# Fitting a nanobody to a Hymenobacter DUF4844 protein

The surface in question is a patchwork of helices and loops, mixing charged and hydrophobic side chains, on a DUF4844 domain-containing protein from Hymenobacter. The binder is a 121-residue nanobody. All structures and binding effects described here come from computation, and none has been measured at the bench.

Target, possibly one domain of the protein: MNGLIHKLEAYKSRDNFPVKEWANRGLMPSDDDIRQGMNLAVSEFADFLIAQISDGTIEPVDLQDKVQEYFDERDNYDFDTEEREYIVDVQCELVQLVGVNCGDLLF

Starting nanobody: QVQLQESGGGLVQPGGSLRLSCAASGRTDGILAGSWFRQAPGKEREFVAVADRRGDRTFYADSVQGRFTVSRDDAKNTVYLQMNSLKPEDTAVYYCAIYVQVGPISSERYWGQGTQVTVSA

The two are predicted to dock like this:
């Protein structure tokens, strides 16, 4: 539990969208302020996941449903298509850490 | 479907210049970015340059910054790479790539066939 929470916390304190990795995707890196907002979106999702698993009683199927509910309630109008896609790629890394199948999620 | 055709490669001496072109055809509405990659023998494909959907903003790999210029002509659906002050290390097959929006948060990347650039004394 502490090790998993530590891994999720790491996503809150790093740059998840480094300019060089963005370029490896063949896309134009977004401005620093937009990338800061993208990292905030990841941090908020990491906090959400930490809250769900800190309970210690949530079952894997219930976690999957909670994650889907999270995405159903979120609106990313502030981001363009490639930015949203990249945020989702990072959020998929996070859900895989907690045993959620990203392929079954609807974004 | 999008098809990409690169042209403009060839043999050039160090210090010389070449201009690569990448013409896109087919369903070209929704293009998000145009970029160039290169692959030298025995190496992985690496990023070179990218221009955003309007061509107003550009970004370059450190190794080509100041020597290469990427641009777009939206009327012709064409992406260009102007390569100046060429070095032997620039020898590679150059690939054009275009990102096209296919859904609200999804895109597809299309690759050209590649064009050979050889820089040799």
């Amino acid at each position: 539990m502490n090790g998993l929470i530590h891994k999720l916390e790491a996503y809150k304190s790093r740059d998840n969208f480094p300019v060089k990795e963005w370029a490896n995707r063949g896309l134009m890196p977004s401005d620093d302020d937009i990338r800061q907002g993208m990292n905030l979106a990841v941090s908020e999702f990491a906090d959400f996941l930490i809250a769900q698993i800190s309970d210690g009683t949530i079952e894997p199927v219930d976690l999957q449903d909670k994650v889907q509910e999270y995405f159903d309630e979120r609106d990313n109008y502030d981001f363009d298509t490639e930015e949203r896609e990249y945020i989702v790629d990072v959020q998929c890394e996070l859900v895989q850490l907690v045993g959620v199948n990203c392929g079954d999620l609807l974004f | 479907q999008v098809q990409l055709q690169e042209s403009g490669g060839g043999l050039v001496q160090p210090g010389g210049s070449l201009r690569l072109s990448c013409a896109a055809s087919g369903r070209t509405d929704g293009i998000l970015a145009g970029s160039w990659f290169r692959q030298a023998p025995g190496k992985e494909r690496e990023f070179v340059a990218v221009a955003d959907r309007r061509g107003d903003r550009t970004f370059y790999a450190d190794s080509v910054q100041g020597r290469f210029t990427v641009s777009r002509d939206d009327a012709k659906n064409t992406v260009y790479l102007q390569m100046n002050s060429l070095k032997p290390e620039d020898t590679a097959v150059y690939y054009c790539a275009i990102y096209v929006q296919v859904g609200p948060i999804s895109s597809e990347r299309y690759w050209g066939q590649g064009t050979q650039v050889t820089v040799s004394a």

Numbering runs sequentially along each chain, without an antibody scheme. Each mutant is built on the current lead and compared with it. At first that is the starting nanobody, which cannot be placed reliably on the target.

## Arg57Ile and Thr58Tyr

These mutations replace neighboring CDR2 residues, neither with a known partner. The mutant scores below the current lead. It too lacks a reliable placement, so no contact explains the drop.

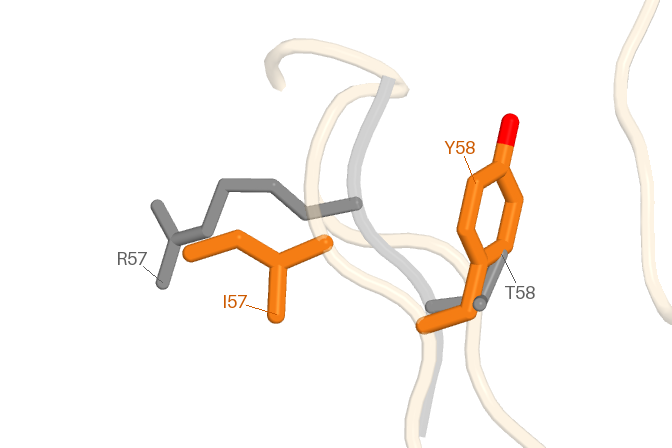
Arg57Ile and Thr58Tyr, with the old binder overlaid on the new pose, old side chains gray and new ones orange; target residues, blue in the close-ups, are too distant to appear here. The close-ups each come from a single predicted structure, whose polar contacts are dashed; only those that persist from model to model count as bonds in the text.

## Ala33Gly

CDR1's Ala33, also without an assigned partner, gives up its methyl group. The prediction is essentially unchanged. The binding mode remains unresolved, and alanine stays.

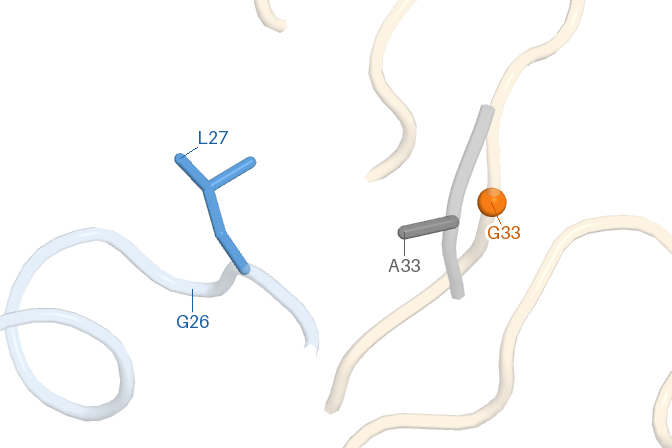
Ala33Gly with target Gly26 and Leu27.

## Phe59Pro

Proline replaces Phe59 in CDR2, whose contacts are so far undefined. The result is a predicted loss. Proline removes an aromatic ring and a backbone NH, but with neither complex settled, the cause is uncertain.

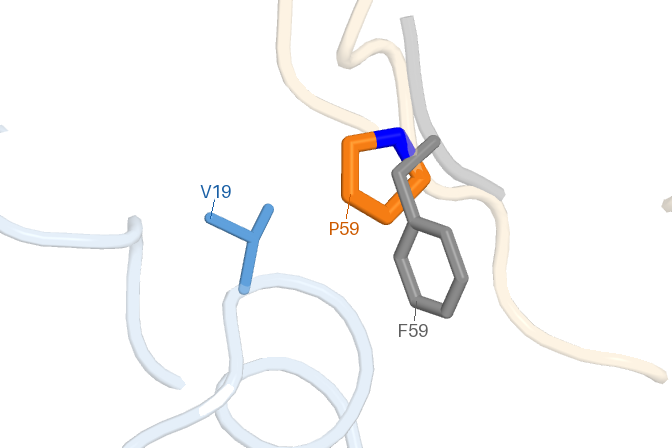
Phe59Pro near target Val19, with the old binder overlaid on the new pose.

## Leu32Ile and Ile105Ser

Leu32 in CDR1 becomes its branched isomer, and Ile105 in CDR3 becomes small and polar; neither has an established contact. Together they bring a predicted gain, and this mutant becomes the current lead.

A credible complex now emerges, with Ile32 against target Glu82 and Ser105 against target Arg84. Serine may suit that charged neighborhood better than isoleucine, though the credit cannot be divided between the mutations.

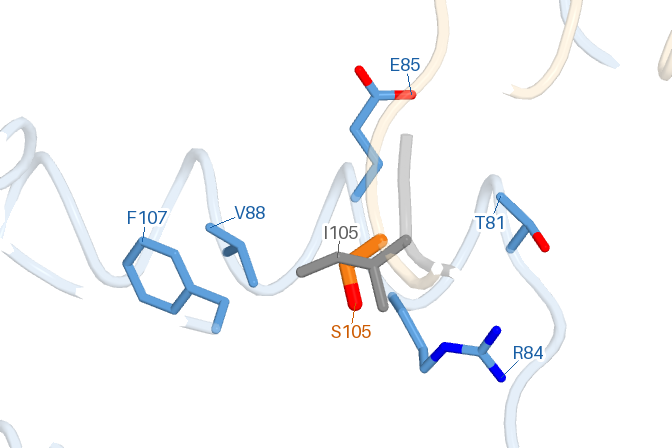
Ile105Ser with target Thr81, Arg84, Glu85 and Val88.

## Phe59Met and Gln101Arg

The binder's Phe59 rests on target Val19, Met28 and Pro29, while its Gln101, in CDR3, packs and hydrogen-bonds with target Thr81. With methionine and arginine in their places, the mutant scores below the current lead.

Its placement is no longer dependable. Methionine may cover the hydrophobic patch less well than a flat ring, or arginine may be too long for the threonine contact.

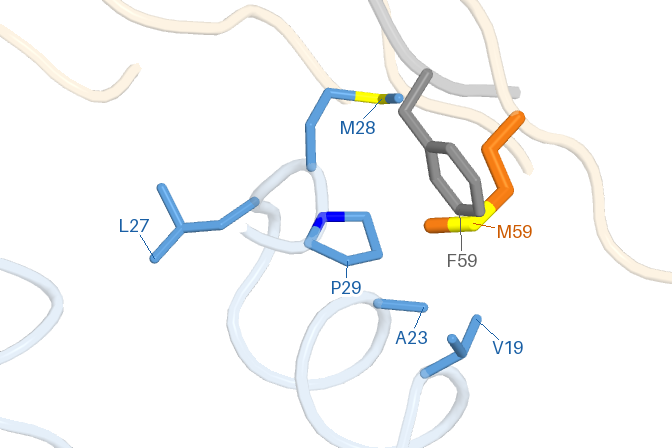
Phe59Met with target Val19, Met28 and Pro29.

## Arg57Lys and Ser105Asn

The binder's Arg57 lies along target Met28 and forms a salt bridge with Asp31; its Ser105 touches target Arg84. Swapping in lysine and asparagine gives a predicted loss.

The complex becomes uncertain even though the charge is preserved. Arginine's reach and planar tip may matter, or asparagine may crowd position 105.

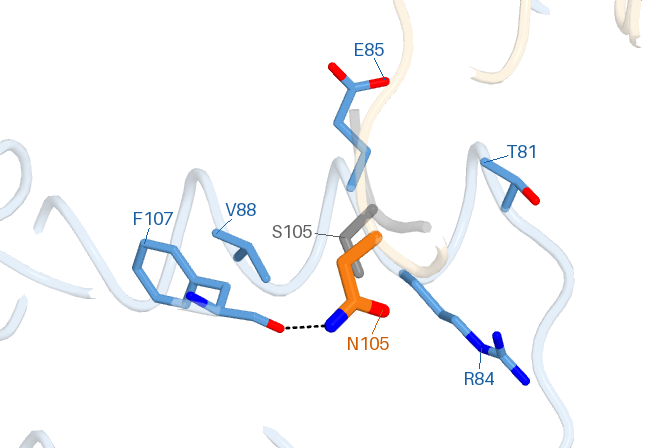
Ser105Asn with target Thr81, Arg84 and Glu85.

## Asp52Asn

Asp52 in CDR2 sits against target Met28, and this mutation neutralizes it with little change in shape. The mutant scores below the current lead and has no well-defined orientation. A methionine contact hardly explains a preference for the acid, which might instead help organize CDR2.

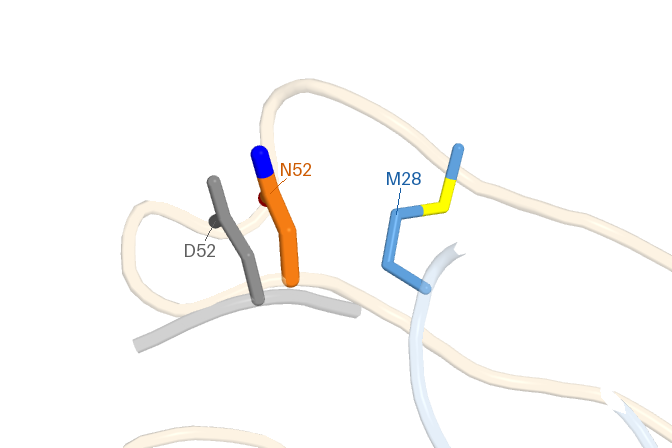
Asp52Asn beside target Met28.

## Ile32Val and Ser107Asn

The binder's Ile32 meets target Glu82, and its Ser107, in CDR3, hydrogen-bonds to target Glu85 through both backbone and side chain. The valine and asparagine mutant scores about level with the current lead, which is retained.

Val32 still reaches Glu82. Asn107 keeps a hydrogen bond to Glu85 and adds packing on target Thr81, although the backbone bond disappears. These changes may roughly cancel.

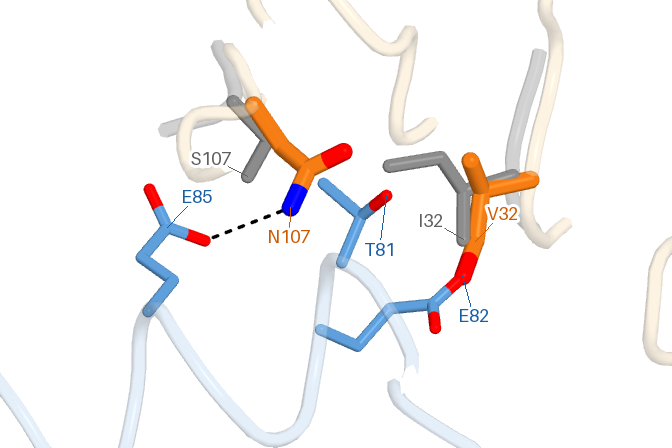
Ser107Asn and Ile32Val with target Thr81, Glu82 and Glu85.

## Arg57Leu and Phe59Met

Leucine replaces the CDR2 arginine that contacts target Met28 and Asp31, and methionine replaces the ring over target Val19, Met28 and Pro29. A predicted loss follows, and the docking becomes ambiguous.

Leucine cannot form the salt bridge, which is one plausible cause. Phe59Met has now appeared in two losing mutants, but never alone.

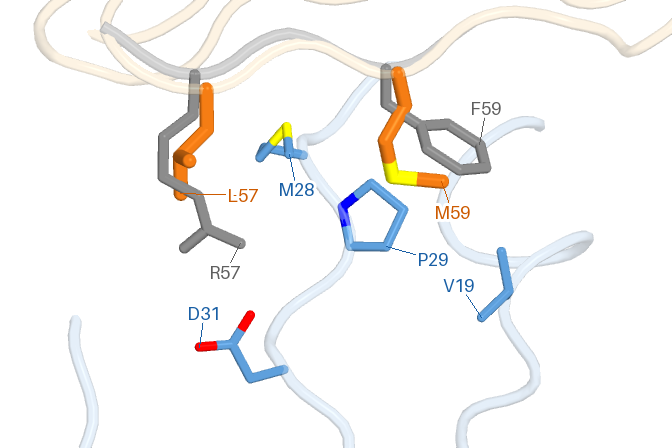
Phe59Met and Arg57Leu overlaid on the earlier design's pose, with target Val19, Met28, Pro29 and Asp31.

## Ser35Tyr and Ser107Ala

The binder's Ser35 nestles against target Gly26 and hydrogen-bonds to its backbone, while its Ser107 engages target Glu85. Changed to tyrosine and alanine, they put the mutant far below the current lead.

No trustworthy complex remains. Tyrosine is probably too bulky for such a close approach to the target's backbone, and alanine has no hydroxyl to offer the glutamate; either could contribute.

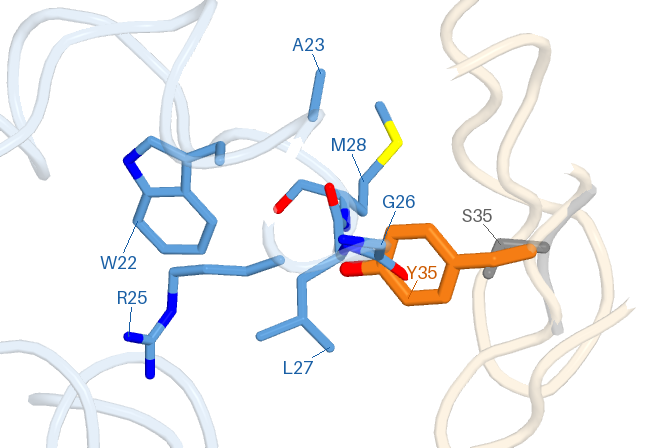
Ser35Tyr overlaid on the earlier design's pose, with target Arg25, Gly26 and Leu27.

## Tyr99Arg

Tyr99 in CDR3 hydrogen-bonds to the backbone of target Arg25 and packs against Arg25 and Leu27. Arginine here produces a large predicted gain and is carried forward in the new lead.

Arg99 preserves the backbone bond and the Leu27 contact. Packing on Arg25 goes, as do the contacts of binder Ser35, Phe37 and Asp52 with target Gly26, Asn24 and Met28, respectively. The contacts therefore do not explain the gain. Positive charge may suit the nearby acidic helix carrying target Glu85, although no salt bridge from Arg99 is seen.

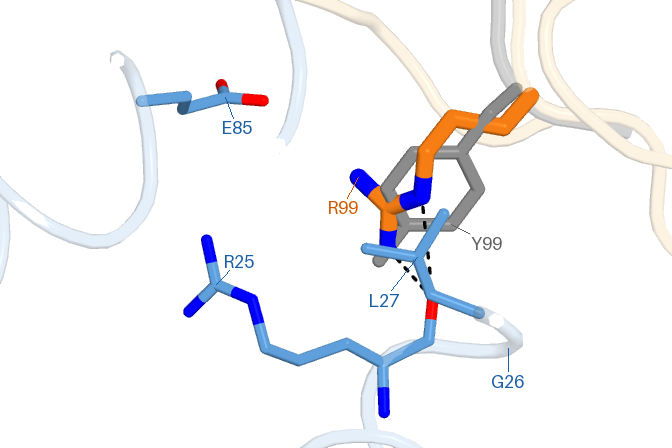
Tyr99Arg with target Arg25, Gly26, Leu27 and Glu85.

## Ile32Val and Gln101His

Valine again shortens the binder residue touching target Glu82, while histidine replaces the glutamine bonded to target Thr81. This mutant scores below the current lead.

Val32 holds its contact. His101 packs against both target residues but moves its hydrogen bond to Glu82, and binder Arg53 loses its salt bridge to that glutamate. Histidine may be competing with Arg53, though valine's share is not isolated.

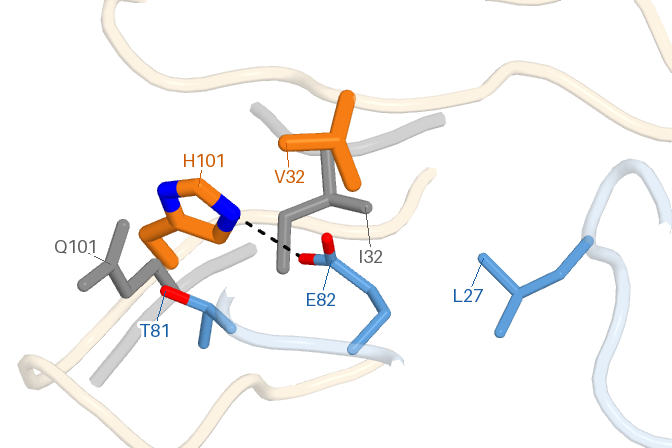
Gln101His and Ile32Val with target Leu27, Thr81 and Glu82.

## Ile32Ala and Arg99Glu

Alanine trims the binder's Ile32, which leans on target Glu82, and glutamate reverses the charge of its Arg99, which contacts target Leu27 and the Arg25 backbone. The predicted loss is large, and the binder's position becomes unclear.

Glutamate cannot donate a side-chain hydrogen bond and may be repelled by the target's nearby acids. Reduced packing at position 32 could add to the cost.

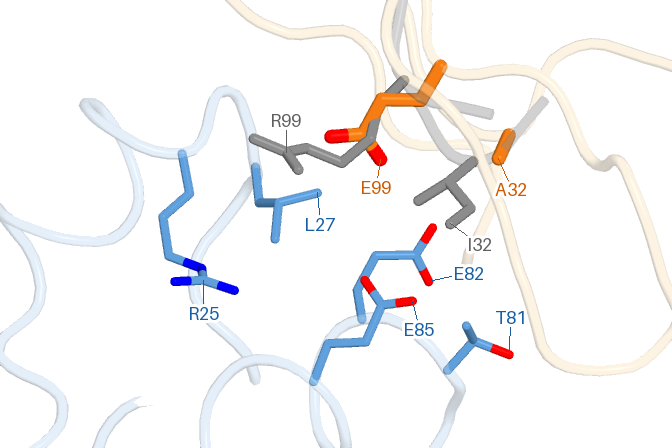
Arg99Glu and Ile32Ala with target Arg25, Leu27, Glu82 and Glu85.

## Arg109Tyr

Arg109 in CDR3 hydrogen-bonds to the backbone of target Asn24 and Arg25 and also packs against Arg25. With tyrosine as the only change, the mutant scores far below the current lead.

Tyr109 retains the packing but none of that hydrogen bonding. This suggests that arginine's value lies in its guanidinium group, which can donate to neighboring backbone carbonyls at the end of a target helix.

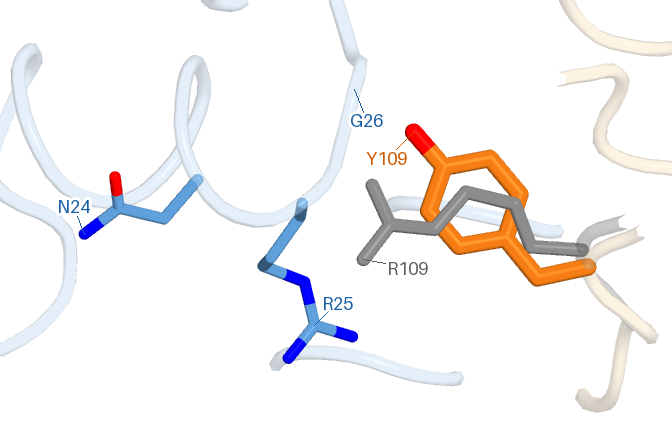
Arg109Tyr with target Asn24, Arg25 and Gly26.

## Ser106His

Ser106 in CDR3 only grazes target Thr81 and Glu85. Histidine makes no appreciable predicted difference and is not kept.

His106 is just as peripheral, which probably explains the tolerance. Elsewhere, binder Ser35 and Phe37 regain target Gly26 and Asn24, while binder Phe59 slips off target Met28.

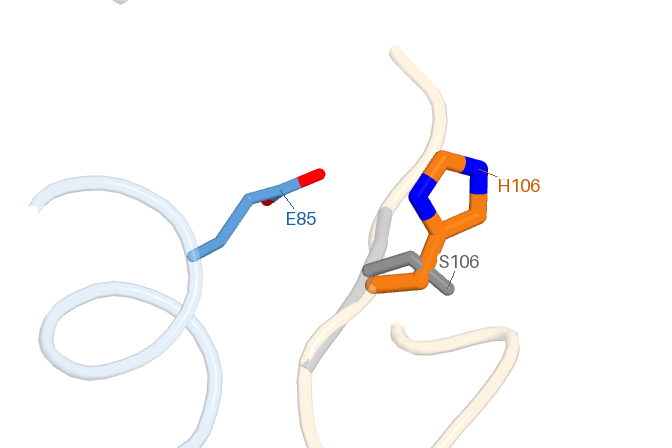
Ser106His near target Glu85.

## Arg53His and Arg99Met

Two binder arginines change: Arg53, salt-bridged to target Glu82, and Arg99, which contacts target Leu27 and the Arg25 backbone. The pair gives a predicted loss.

His53 finds no lasting partner, and Met99 keeps only the Leu27 packing. The missing polar bonds and reduced positive charge are likely causes, but the two sites cannot be separated.

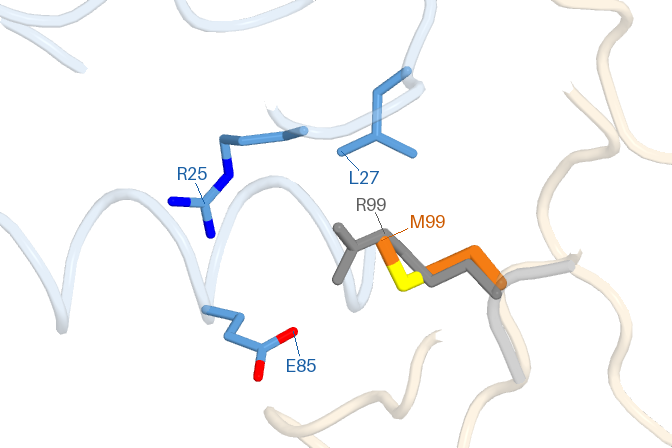
Arg99Met with target Arg25, Leu27 and Glu85.

## Pro104Tyr and Ser106Lys

In CDR3, Pro104 makes a backbone hydrogen bond to target Arg84, and Ser106 brushes target Thr81 and Glu85. The tyrosine and lysine mutant scores above the current lead and replaces it.

Tyr104 keeps the backbone bond and adds packing against target Asp75 and Arg84, whereas Lys106 stays marginal. Binder Ser35 and Val50 pick up contacts with target Gly26, and binder Ser105 loses a hydrogen bond to Arg84. The ring's added coverage is an attractive explanation, but lysine's charge could also help near the target's acids.

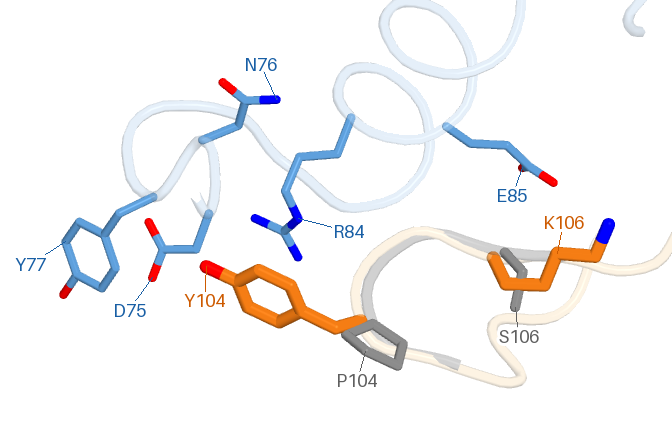
Pro104Tyr and Ser106Lys with target Asp75, Asn76, Tyr77, Arg84 and Glu85.

## Ser105Gly and Arg109Tyr

Glycine removes the binder side chain resting on target Arg84, and tyrosine replaces the arginine bonded to the backbone of target Asn24 and Arg25. The outcome is a large predicted loss, with no convincing placement.

Arg109Tyr was already costly alone and may account for much of this. Glycine could additionally loosen CDR3.

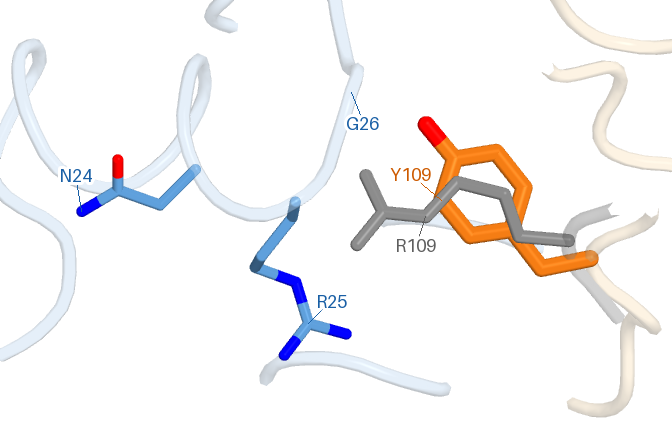
Arg109Tyr beside target Asn24, Arg25 and Gly26.

## The resulting nanobody

The best design carries Leu32Ile, Tyr99Arg, Pro104Tyr, Ile105Ser and Ser106Lys. It scores far above the start, and its interface is predicted with confidence.

Final nanobody: QVQLQESGGGLVQPGGSLRLSCAASGRTDGIIAGSWFRQAPGKEREFVAVADRRGDRTFYADSVQGRFTVSRDDAKNTVYLQMNSLKPEDTAVYYCAIRVQVGYSKSERYWGQGTQVTVSA

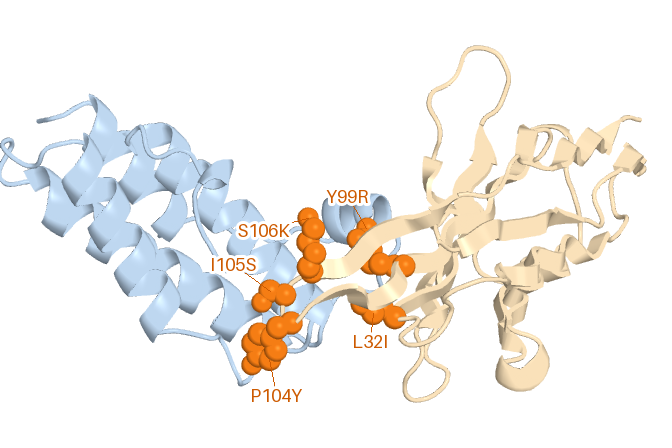
The whole final complex, with the target pale blue, the binder pale orange and side chains that differ from the start as orange spheres.

## What this target wants

The predictions favor arginine at binder positions 99 and 109, hydrogen-bonding to the target backbone around Asn24 and Arg25. These have the clearest support, since each was compared directly with tyrosine. Binder Ser35, Phe37 and Val50 enclose target Gly26, and position 35 probably needs to stay small.

On the CDR2 side, the favored arrangement has Phe59 covering the target's hydrophobic Val19, Met28 and Pro29, with Arg57 reaching target Asp31. Along the target helix from Thr81 to Glu85, the models favor a branched aliphatic residue at binder position 32, glutamine at 101, tyrosine at 104, serine at 105 and a hydrogen-bond donor at 107. Position 106 appears permissive. Most of these preferences rest on paired mutations and are less certain.

The predictions argue against tyrosine at binder position 109 and asparagine at 52. More tentatively, they disfavor an acid at 99, bulk at 35, and giving up the ring at 59 or the arginines at 53 and 57.